# Design review: an antibody Fv against a HicB-like antitoxin

The target is a HicB-like antitoxin domain-containing protein from Cytophagales.

Target sequence: MHEMKSRNYKVHITKQEDGGYMANIPSLQHCFSFGETIEEAIEHVKEALEGVLMVMEEKGLPIPDDNDVIEASITISESSSKNRLSNLVSA

Starting Fv, numbered sequentially along each chain: VH: EVQLVESGGGLVQPDGSLRLSCAVSGYTIKNSLFQNWIRQAPGKGLEWVASVLNDDYSSYNPSVKGRITISRDDSKNTFYLQMNSLRAEDTAVYYCARTRLGKGALFMAVWGQGTLVTVSS VL: DIQLTQSPSSLSASVGDRVTITCRASQSLALFVNSSLNWYQQKPGKAPKLLIYAASNLQSGVPSRFSGSGSGTDFTLTISSLQPEDFATYYCQQNNNYSSTFGQGTKVEIK

In silico complex, binder last:
């Protein structure tokens, strides 16, 4: 029995100016979709993903995945930065 | 009120270049859906030319690929059509248009009034 | 590529007539994510105006005499009782994430 390998992909969600959402998979070219809710955008991008993967497999193209990708975020407060700098200069 | 205003049309010689602009007001193109260019040759139907979604994605009608580039400038709320190696068949009114999403579908909801490009023979 | 063929290319009609315009896609639009079949009206010297989006949804401000139907490859625009302001050219359009295509247009003229 051959074990089937899972592929993981990171999905980026961008709120659109008119209230909808874009979902895209940055590791794949042209893999994006839209929805009126986050859940709909994710559902649609999964359909787009399945189509992109099928085409890549048919063409024998290398298929990237995000199995080894870890994402993190860093938040910097502009107000806190100004306050710290101001305190350092006040001598 | 949403408005799109084309500019930059005019008379140009064959093999020349021209840049069209679409100035947008009433919404912000950053994080919007597609911005589009559509053209219409005299007496002919509508022909999609190009669309831009963001810095990473633009799409083109195969008939113009390689000669025409769509771009945007979020800071000016404006997008552009750069046209090179112009030919007589590029003579048309050029419209810009805004894409909206509804019922899971995309459509060109708002259009500009058009700018005429004439390539002299 | 998806091609759209409208029928008829032109027609003559009187005020009050029921008008039907068809649009046929070369491939089912259901195969494409976020795809739609839309209808636009254009009067001479003016920009196109959206009438119907996603096959059957009336755009805000468009009179209820306009309606759309269809799915897959076959779509229809109907004007139930033609008015003087409806003499124009009508275009169907498919739009998806990757491309857009317009039909060749249907000119509706006064008889």
């Amino acid at each position: 029995m051959h074990e089937m390998k899972s592929r993981n992909y990171k999905v980026h969600i961008t709120k659109q100016e008119d209230g909808g959402y874009m979902a895209n998979i940055p590791s794949l070219q042209h893999c994006f979709s839209f929805g009126e809710t986050i859940e709909e955008a994710i559902e649609h991008v999964k359909e787009a993903l399945e189509g992109v993967l099928m085409v890549m497999e048919e063409k024998g193209l290398p298929i990237p995945d995000d199995n080894d990708v870890i994402e993190a975020s860093i938040t910097i407060s502009e107000s806190s930065s100004k306050n710290r700098l101001s305190n350092l200069v006040s001598a | 009120e949403v408005q799109l205003v084309e500019s930059g049309g005019g008379l140009v010689q064959p093999d020349g270049s021209l840049r069209l602009s679409c100035a947008v007001s009433g919404y912000t193109i950053k994080n919007s859906l597609f911005q589009n260019w559509i053209r219409q040759a005299p007496g002919k139907g509508l022909e999609w030319v190009a669309s831009v979604l963001n810095d990473d994605y633009s799409s083109y009608n195969p008939s113009v690929k390689g000669r025409i580039t769509i771009s945007r400038d979020d800071s000016k709320n404006t997008f552009y059509l750069q046209m090179n190696s112009l030919r007589a068949e590029d003579t048309a009114v050029y419209y810009c248009a805004r894409t909206r999403l509804g019922k899971g579908a995309l459509f060109m909801a708002v259009w500009g009034q058009g700018t005429l490009v004439t390539v002299s023979s | 590529d998806i091609q759209l063929t409208q029928s008829p290319s032109s027609l003559s009609a009187s005020v009050g007539d029921r008008v039907t315009i068809t649009c046929r896609a070369s491939q089912s639009l259901a195969l494409f994510v976020n795809s739609s079949l839309n209808w636009y009206q254009q009067k001479p010297g003016k920009a196109p105006k959206l009438l119907i989006y996603a096959a059957s949804n009336l755009q805000s401000g468009v009179p209820s005499r306009f309606s759309g139907s269809g799915s897959g490859t076959d779509f229809t625009l109907t004007i139930s009782s033609l008015q003087p302001e409806d003499f124009a050219t009508y275009y169907c359009q498919q739009n998806n994430n990757y491309s857009s295509t317009f039909g060749q247009g249907t000119k509706v003229e006064i008889k």

Nothing here has been measured: all structures and effects on binding are a model's predictions.

## The VL loops and target residues H30 to F34

VL N97L, in CDR-L3, is predicted to be neutral. The asparagine hydrogen-bonds to the backbone of target F32, while leucine simply lies against target F32, S33 and F34. Hydrogen bonds from VL N34 and VL Y98 also disappear, so nonpolar contact may be offsetting polar losses. The starting design remains the parent, the best design so far, on which each variant is built.

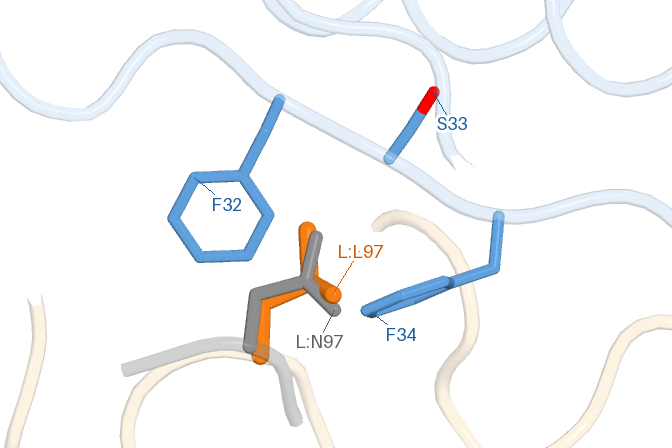
VL N97L beside target F32, S33 and F34, with the old side chain gray, the new one orange and the target's residues blue. Here and below, any dashes link polar atoms that lie close in one sampled model; the text goes by what most predictions agree on, which may be fewer bonds.

With VL N34W, in CDR-L1, the Fv is predicted to bind far worse. The parent's asparagine hydrogen-bonds to target S33 and the backbone of target F34. The variant cannot be placed reliably, possibly because an indole is too bulky so close to this strand.

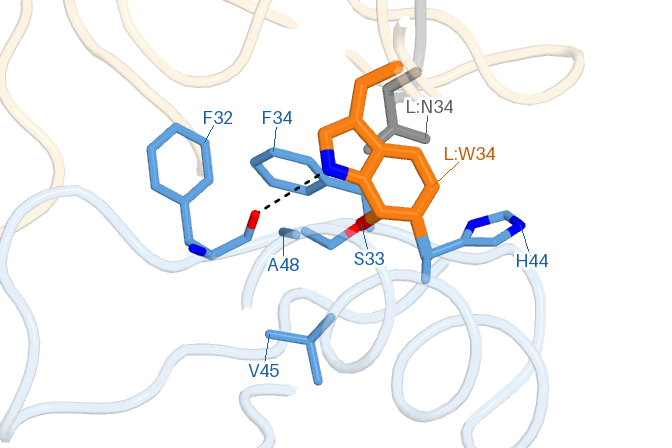
VL N34W with target F32, S33, F34, H44, V45 and A48.

Combining VH Y27T with VL Y98F is predicted to be tolerated, with no gain, and the parent stays. VH position 27 only grazes the target with either residue. At VL position 98, phenylalanine loses the tyrosine's hydrogen bond to the backbone of target H30 and its contact with target F32. New contacts elsewhere, including a salt bridge from VH R98 to target D18, may compensate.

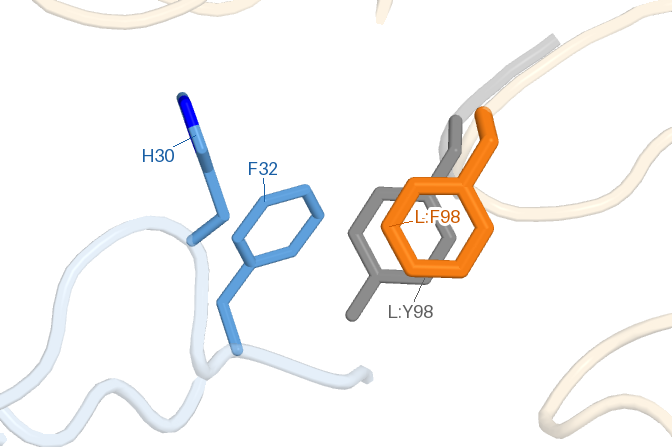
VL Y98F near target H30 and F32.

VL N97Y together with VL Y98F is predicted to be severely damaging. Both original residues hydrogen-bond to the target backbone, and no dependable pose emerges without them. Since VL Y98F is tolerated in the previous pairing, suspicion falls on the large ring at VL position 97, although that change is not tested alone.

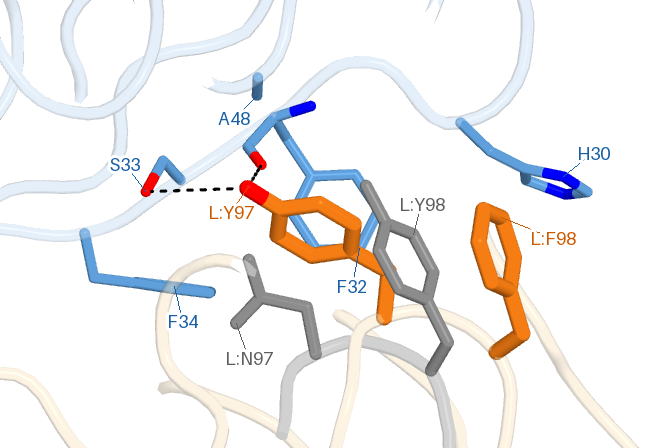
VL N97Y and VL Y98F with target H30, F32, S33, F34 and A48.

## The VH loops at the target's strands and D18

VH L101P, in CDR-H3, is predicted to be deleterious. Leucine lies along target F34, G35 and E36, whereas the proline variant has no clear binding mode. Proline may both shrink the nonpolar contact and constrain the loop unfavorably.

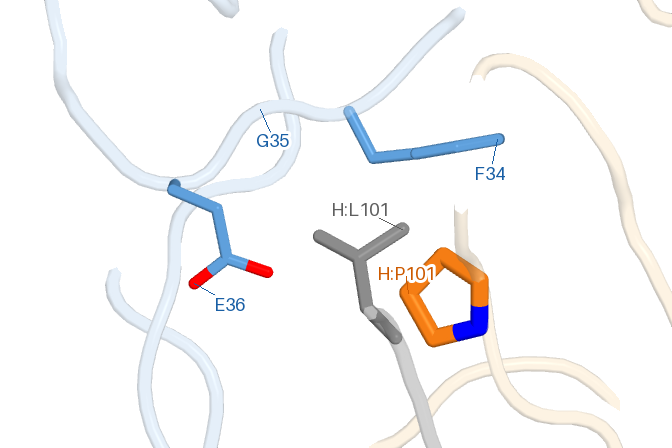
VH L101P alongside target F34, G35 and E36.

Much weaker binding is predicted for VH F34G, in CDR-H1. The parent's ring rests against target F32 and F34 in an aromatic cluster. The variant's placement is uncertain, but removing the side chain would plausibly leave a hole there.

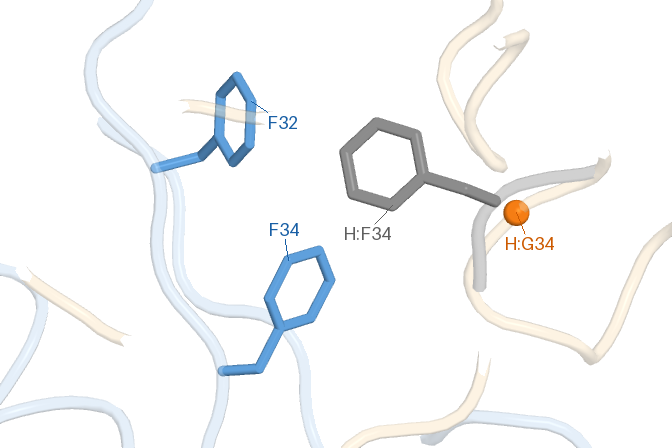
VH F34G, laid onto the parent's pose, with target F32 and F34.

The VH R98Y variant is predicted to bind worse. This CDR-H3 arginine only brushes target D18 in the parent, and the variant yields no trustworthy pose, so contacts explain little. Losing a positive charge near an acidic loop is one possible cause.

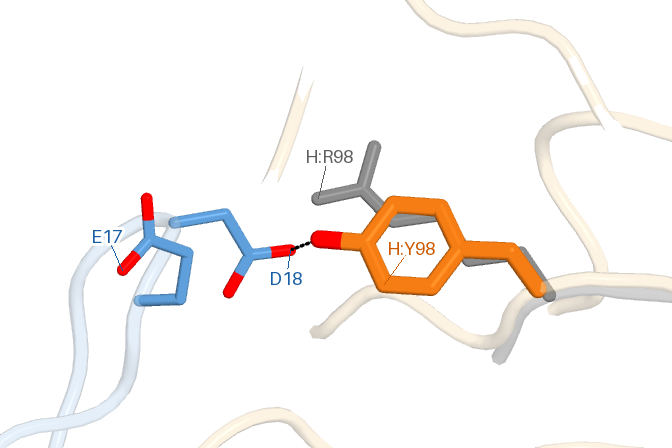
VH R98Y near target E17 and D18.

## CDR-H3 and CDR-L1 at the target's helix

VH G104R with VL N34M is predicted to be advantageous. Where glycine hardly meets target E36, arginine forms salt bridges with target E40 and E43 and a hydrogen bond to target H44. The methionine trades the asparagine's bonds to the strand for contact with target H44, while VL N97 picks up a bond to target S33. Charge pairing is an appealing explanation, but neither change is isolated. Both pass into the new parent.

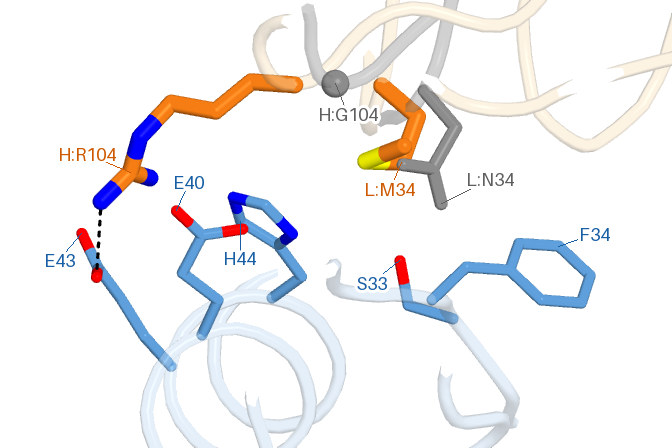
VH G104R and VL N34M with target S33, F34, E40, E43 and H44.

## Around target H30, F32 and D18

The pair VH R98E and VL Y98S is predicted to be strongly deleterious. There is no reliable pose to inspect. Judging from the parent, glutamate would bring a like charge near target D18, and serine would be too short to replace the tyrosine at target H30 and F32. Either could be responsible.

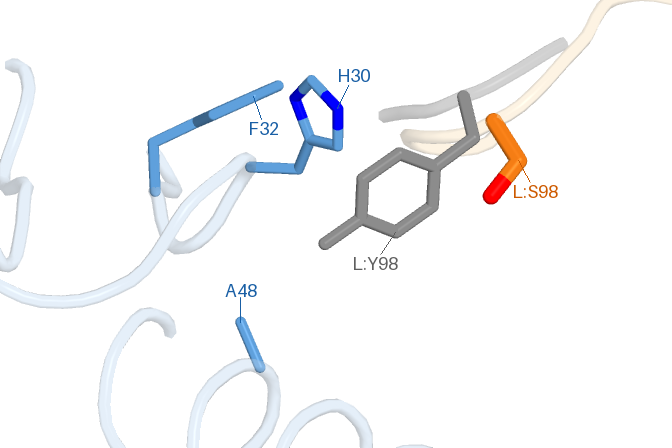
VL Y98S, laid onto the parent's pose, with target H30, F32 and A48.

A variant carrying VH L53Q and VH R98K is predicted to bind worse. The CDR-H2 leucine touches target M22, F32 and F34, but the polar glutamine keeps only target M22. Lysine forms a salt bridge with target D18 as VH R100 loses its own. With one bridge exchanged for another, poorer cover of the aromatic rings seems the likelier cause.

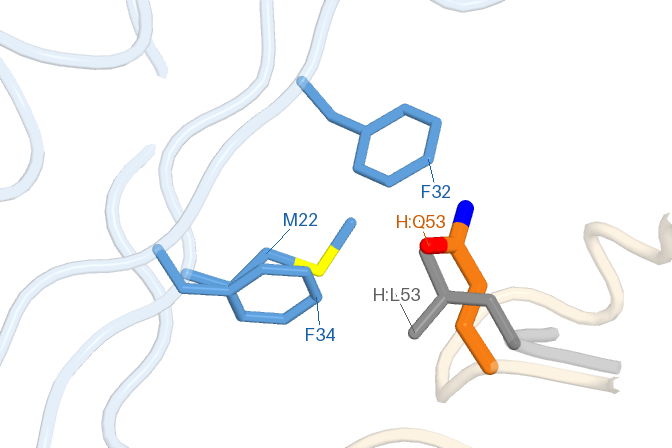
VH L53Q with target M22, F32 and F34.

Making VH Y57S and VL N97G together is predicted to be highly damaging. In the parent, the tyrosine sits against target H30 and F32, and the asparagine hydrogen-bonds to target S33 and the backbone of target F32. The variant has no convincing pose, perhaps because it strips away contacts with target F32 from both chains.

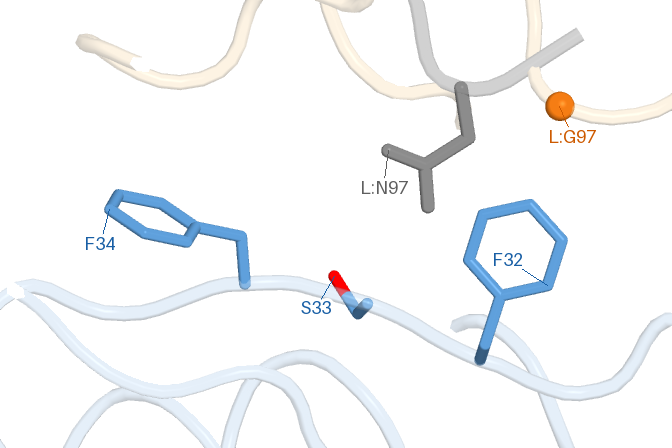
VL N97G beside target F32, S33 and F34.

## The target's E17–D18 loop and neighboring strands

VH Y27K, in CDR-H1, is predicted to be beneficial and is carried forward. Tyrosine scarcely reaches target E17, whereas lysine settles against it. Nearby, VH T28 gains a backbone hydrogen bond to target E17, VH L33 meets target Q16, and VH R98 bridges to target D18. A flexible, positive side chain probably suits this acidic loop, though the lysine makes no salt bridge itself.

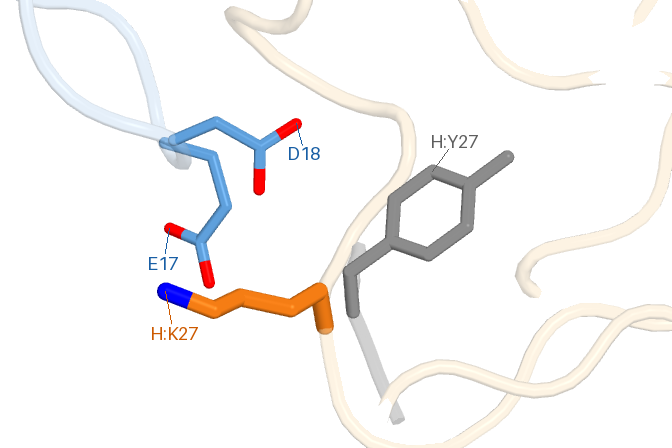
VH Y27K with target E17 and D18.

With VH F34M and VL M34S, the Fv is predicted to bind far worse. In VH, methionine keeps the ring's contact with target F34 but misses target F32. In VL, serine gives up target H44 and only skims target S33. Both changes reduce packing, and their shares of the loss cannot be separated.

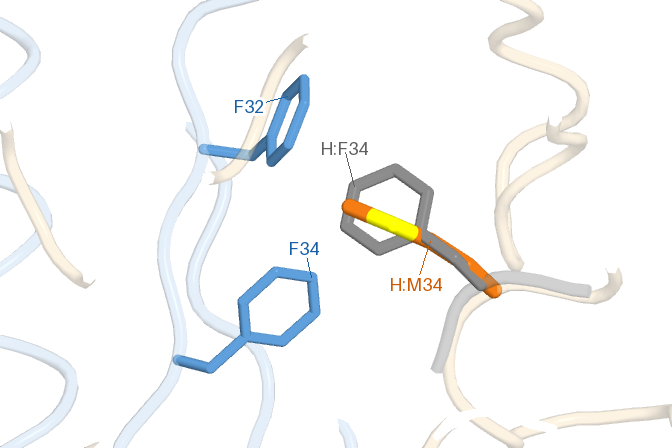
VH F34M beside target F32 and F34.

VH R100D is predicted to be damaging. The arginine's salt bridge to target D18 gives way to two carboxylates close together, which likely repel. The backbone bond between VH T28 and target E17 is also lost.

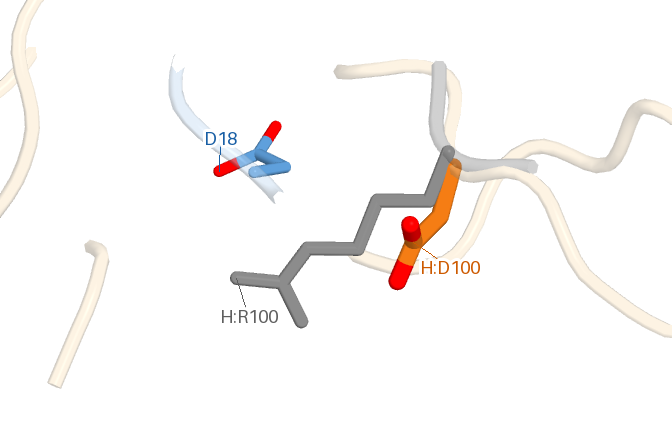
VH R100D next to target D18.

## The target's E36 and Q16

The VH K103G variant is predicted to bind better and becomes the parent. The lysine's backbone hydrogen bond to target E36, present in the starting design, has by now faded to a marginal contact, and glycine restores it. VH R104 exchanges its salt bridges with target E40 and E43 for one with target E47, and VL M34 gains contact with target F34. Glycine's flexibility may let CDR-H3 settle more comfortably.

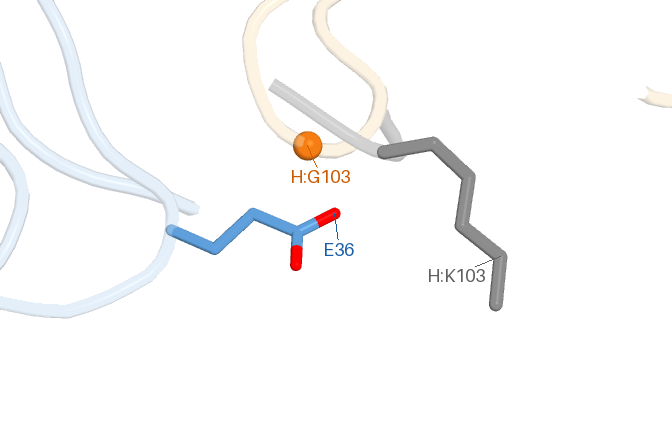
VH K103G beside target E36.

VH T28H plus VH L33N is predicted to be neutral, and neither is kept. Histidine preserves the threonine's contacts with target E17, including the backbone bond. Asparagine retains the leucine's contact with target F34 but loses those with target Q16, which suggests some latitude there.

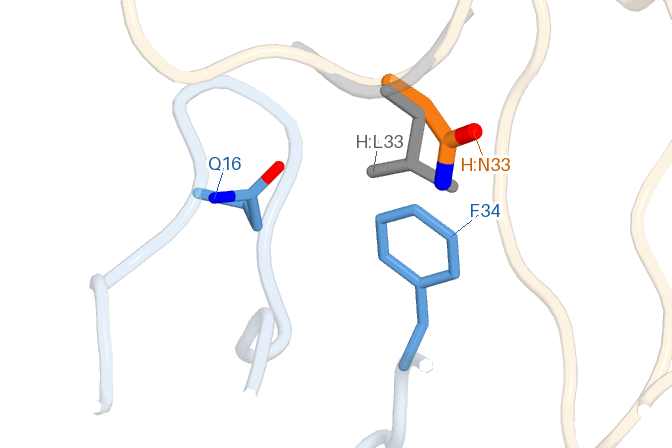
VH L33N with target Q16 and F34.

## The whole interface

The best design carries VH Y27K, VH K103G, VH G104R and VL N34M. It is predicted to bind far better than the starting Fv, with moderate confidence in the modelled interface.

Final sequence: VH: EVQLVESGGGLVQPDGSLRLSCAVSGKTIKNSLFQNWIRQAPGKGLEWVASVLNDDYSSYNPSVKGRITISRDDSKNTFYLQMNSLRAEDTAVYYCARTRLGGRALFMAVWGQGTLVTVSS VL: DIQLTQSPSSLSASVGDRVTITCRASQSLALFVMSSLNWYQQKPGKAPKLLIYAASNLQSGVPSRFSGSGSGTDFTLTISSLQPEDFATYYCQQNNNYSSTFGQGTKVEIK

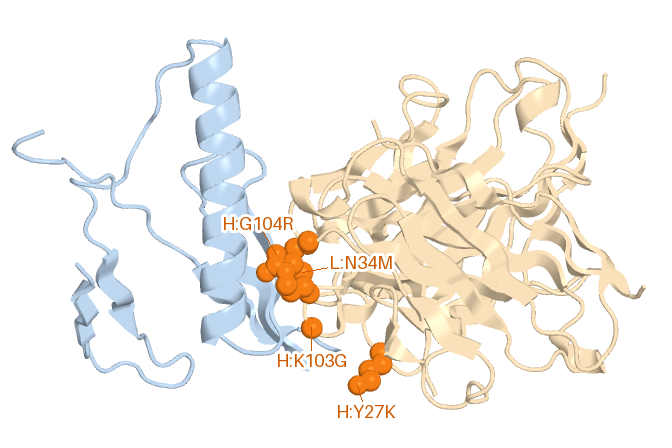
The final complex, with the target pale blue, the Fv pale orange and the side chains that differ from the start as orange spheres.

The predictions favor a binder that covers target F32 and F34 with nonpolar side chains: an aromatic ring at VH 34, leucine at VH 101, and probably leucine at VH 53 and tyrosine at VH 57. VL N97 and VL Y98 add hydrogen bonds to the target backbone, although leucine and phenylalanine, respectively, can be tolerated there.

Around this core, they favor well-placed positive charge: VH K27, R98 and R100 toward target E17 and D18, and VH R104 toward the helix, supported only as a pair with VL M34. Charge is not wanted everywhere, since glycine is preferred to lysine at VH 103.

They argue against acidic residues facing target D18, proline at VH 101, tryptophan at VL 34 and probably tyrosine at VL 97. They also disfavor shrinking the side chains that surround target F32, though much of that evidence comes from paired changes.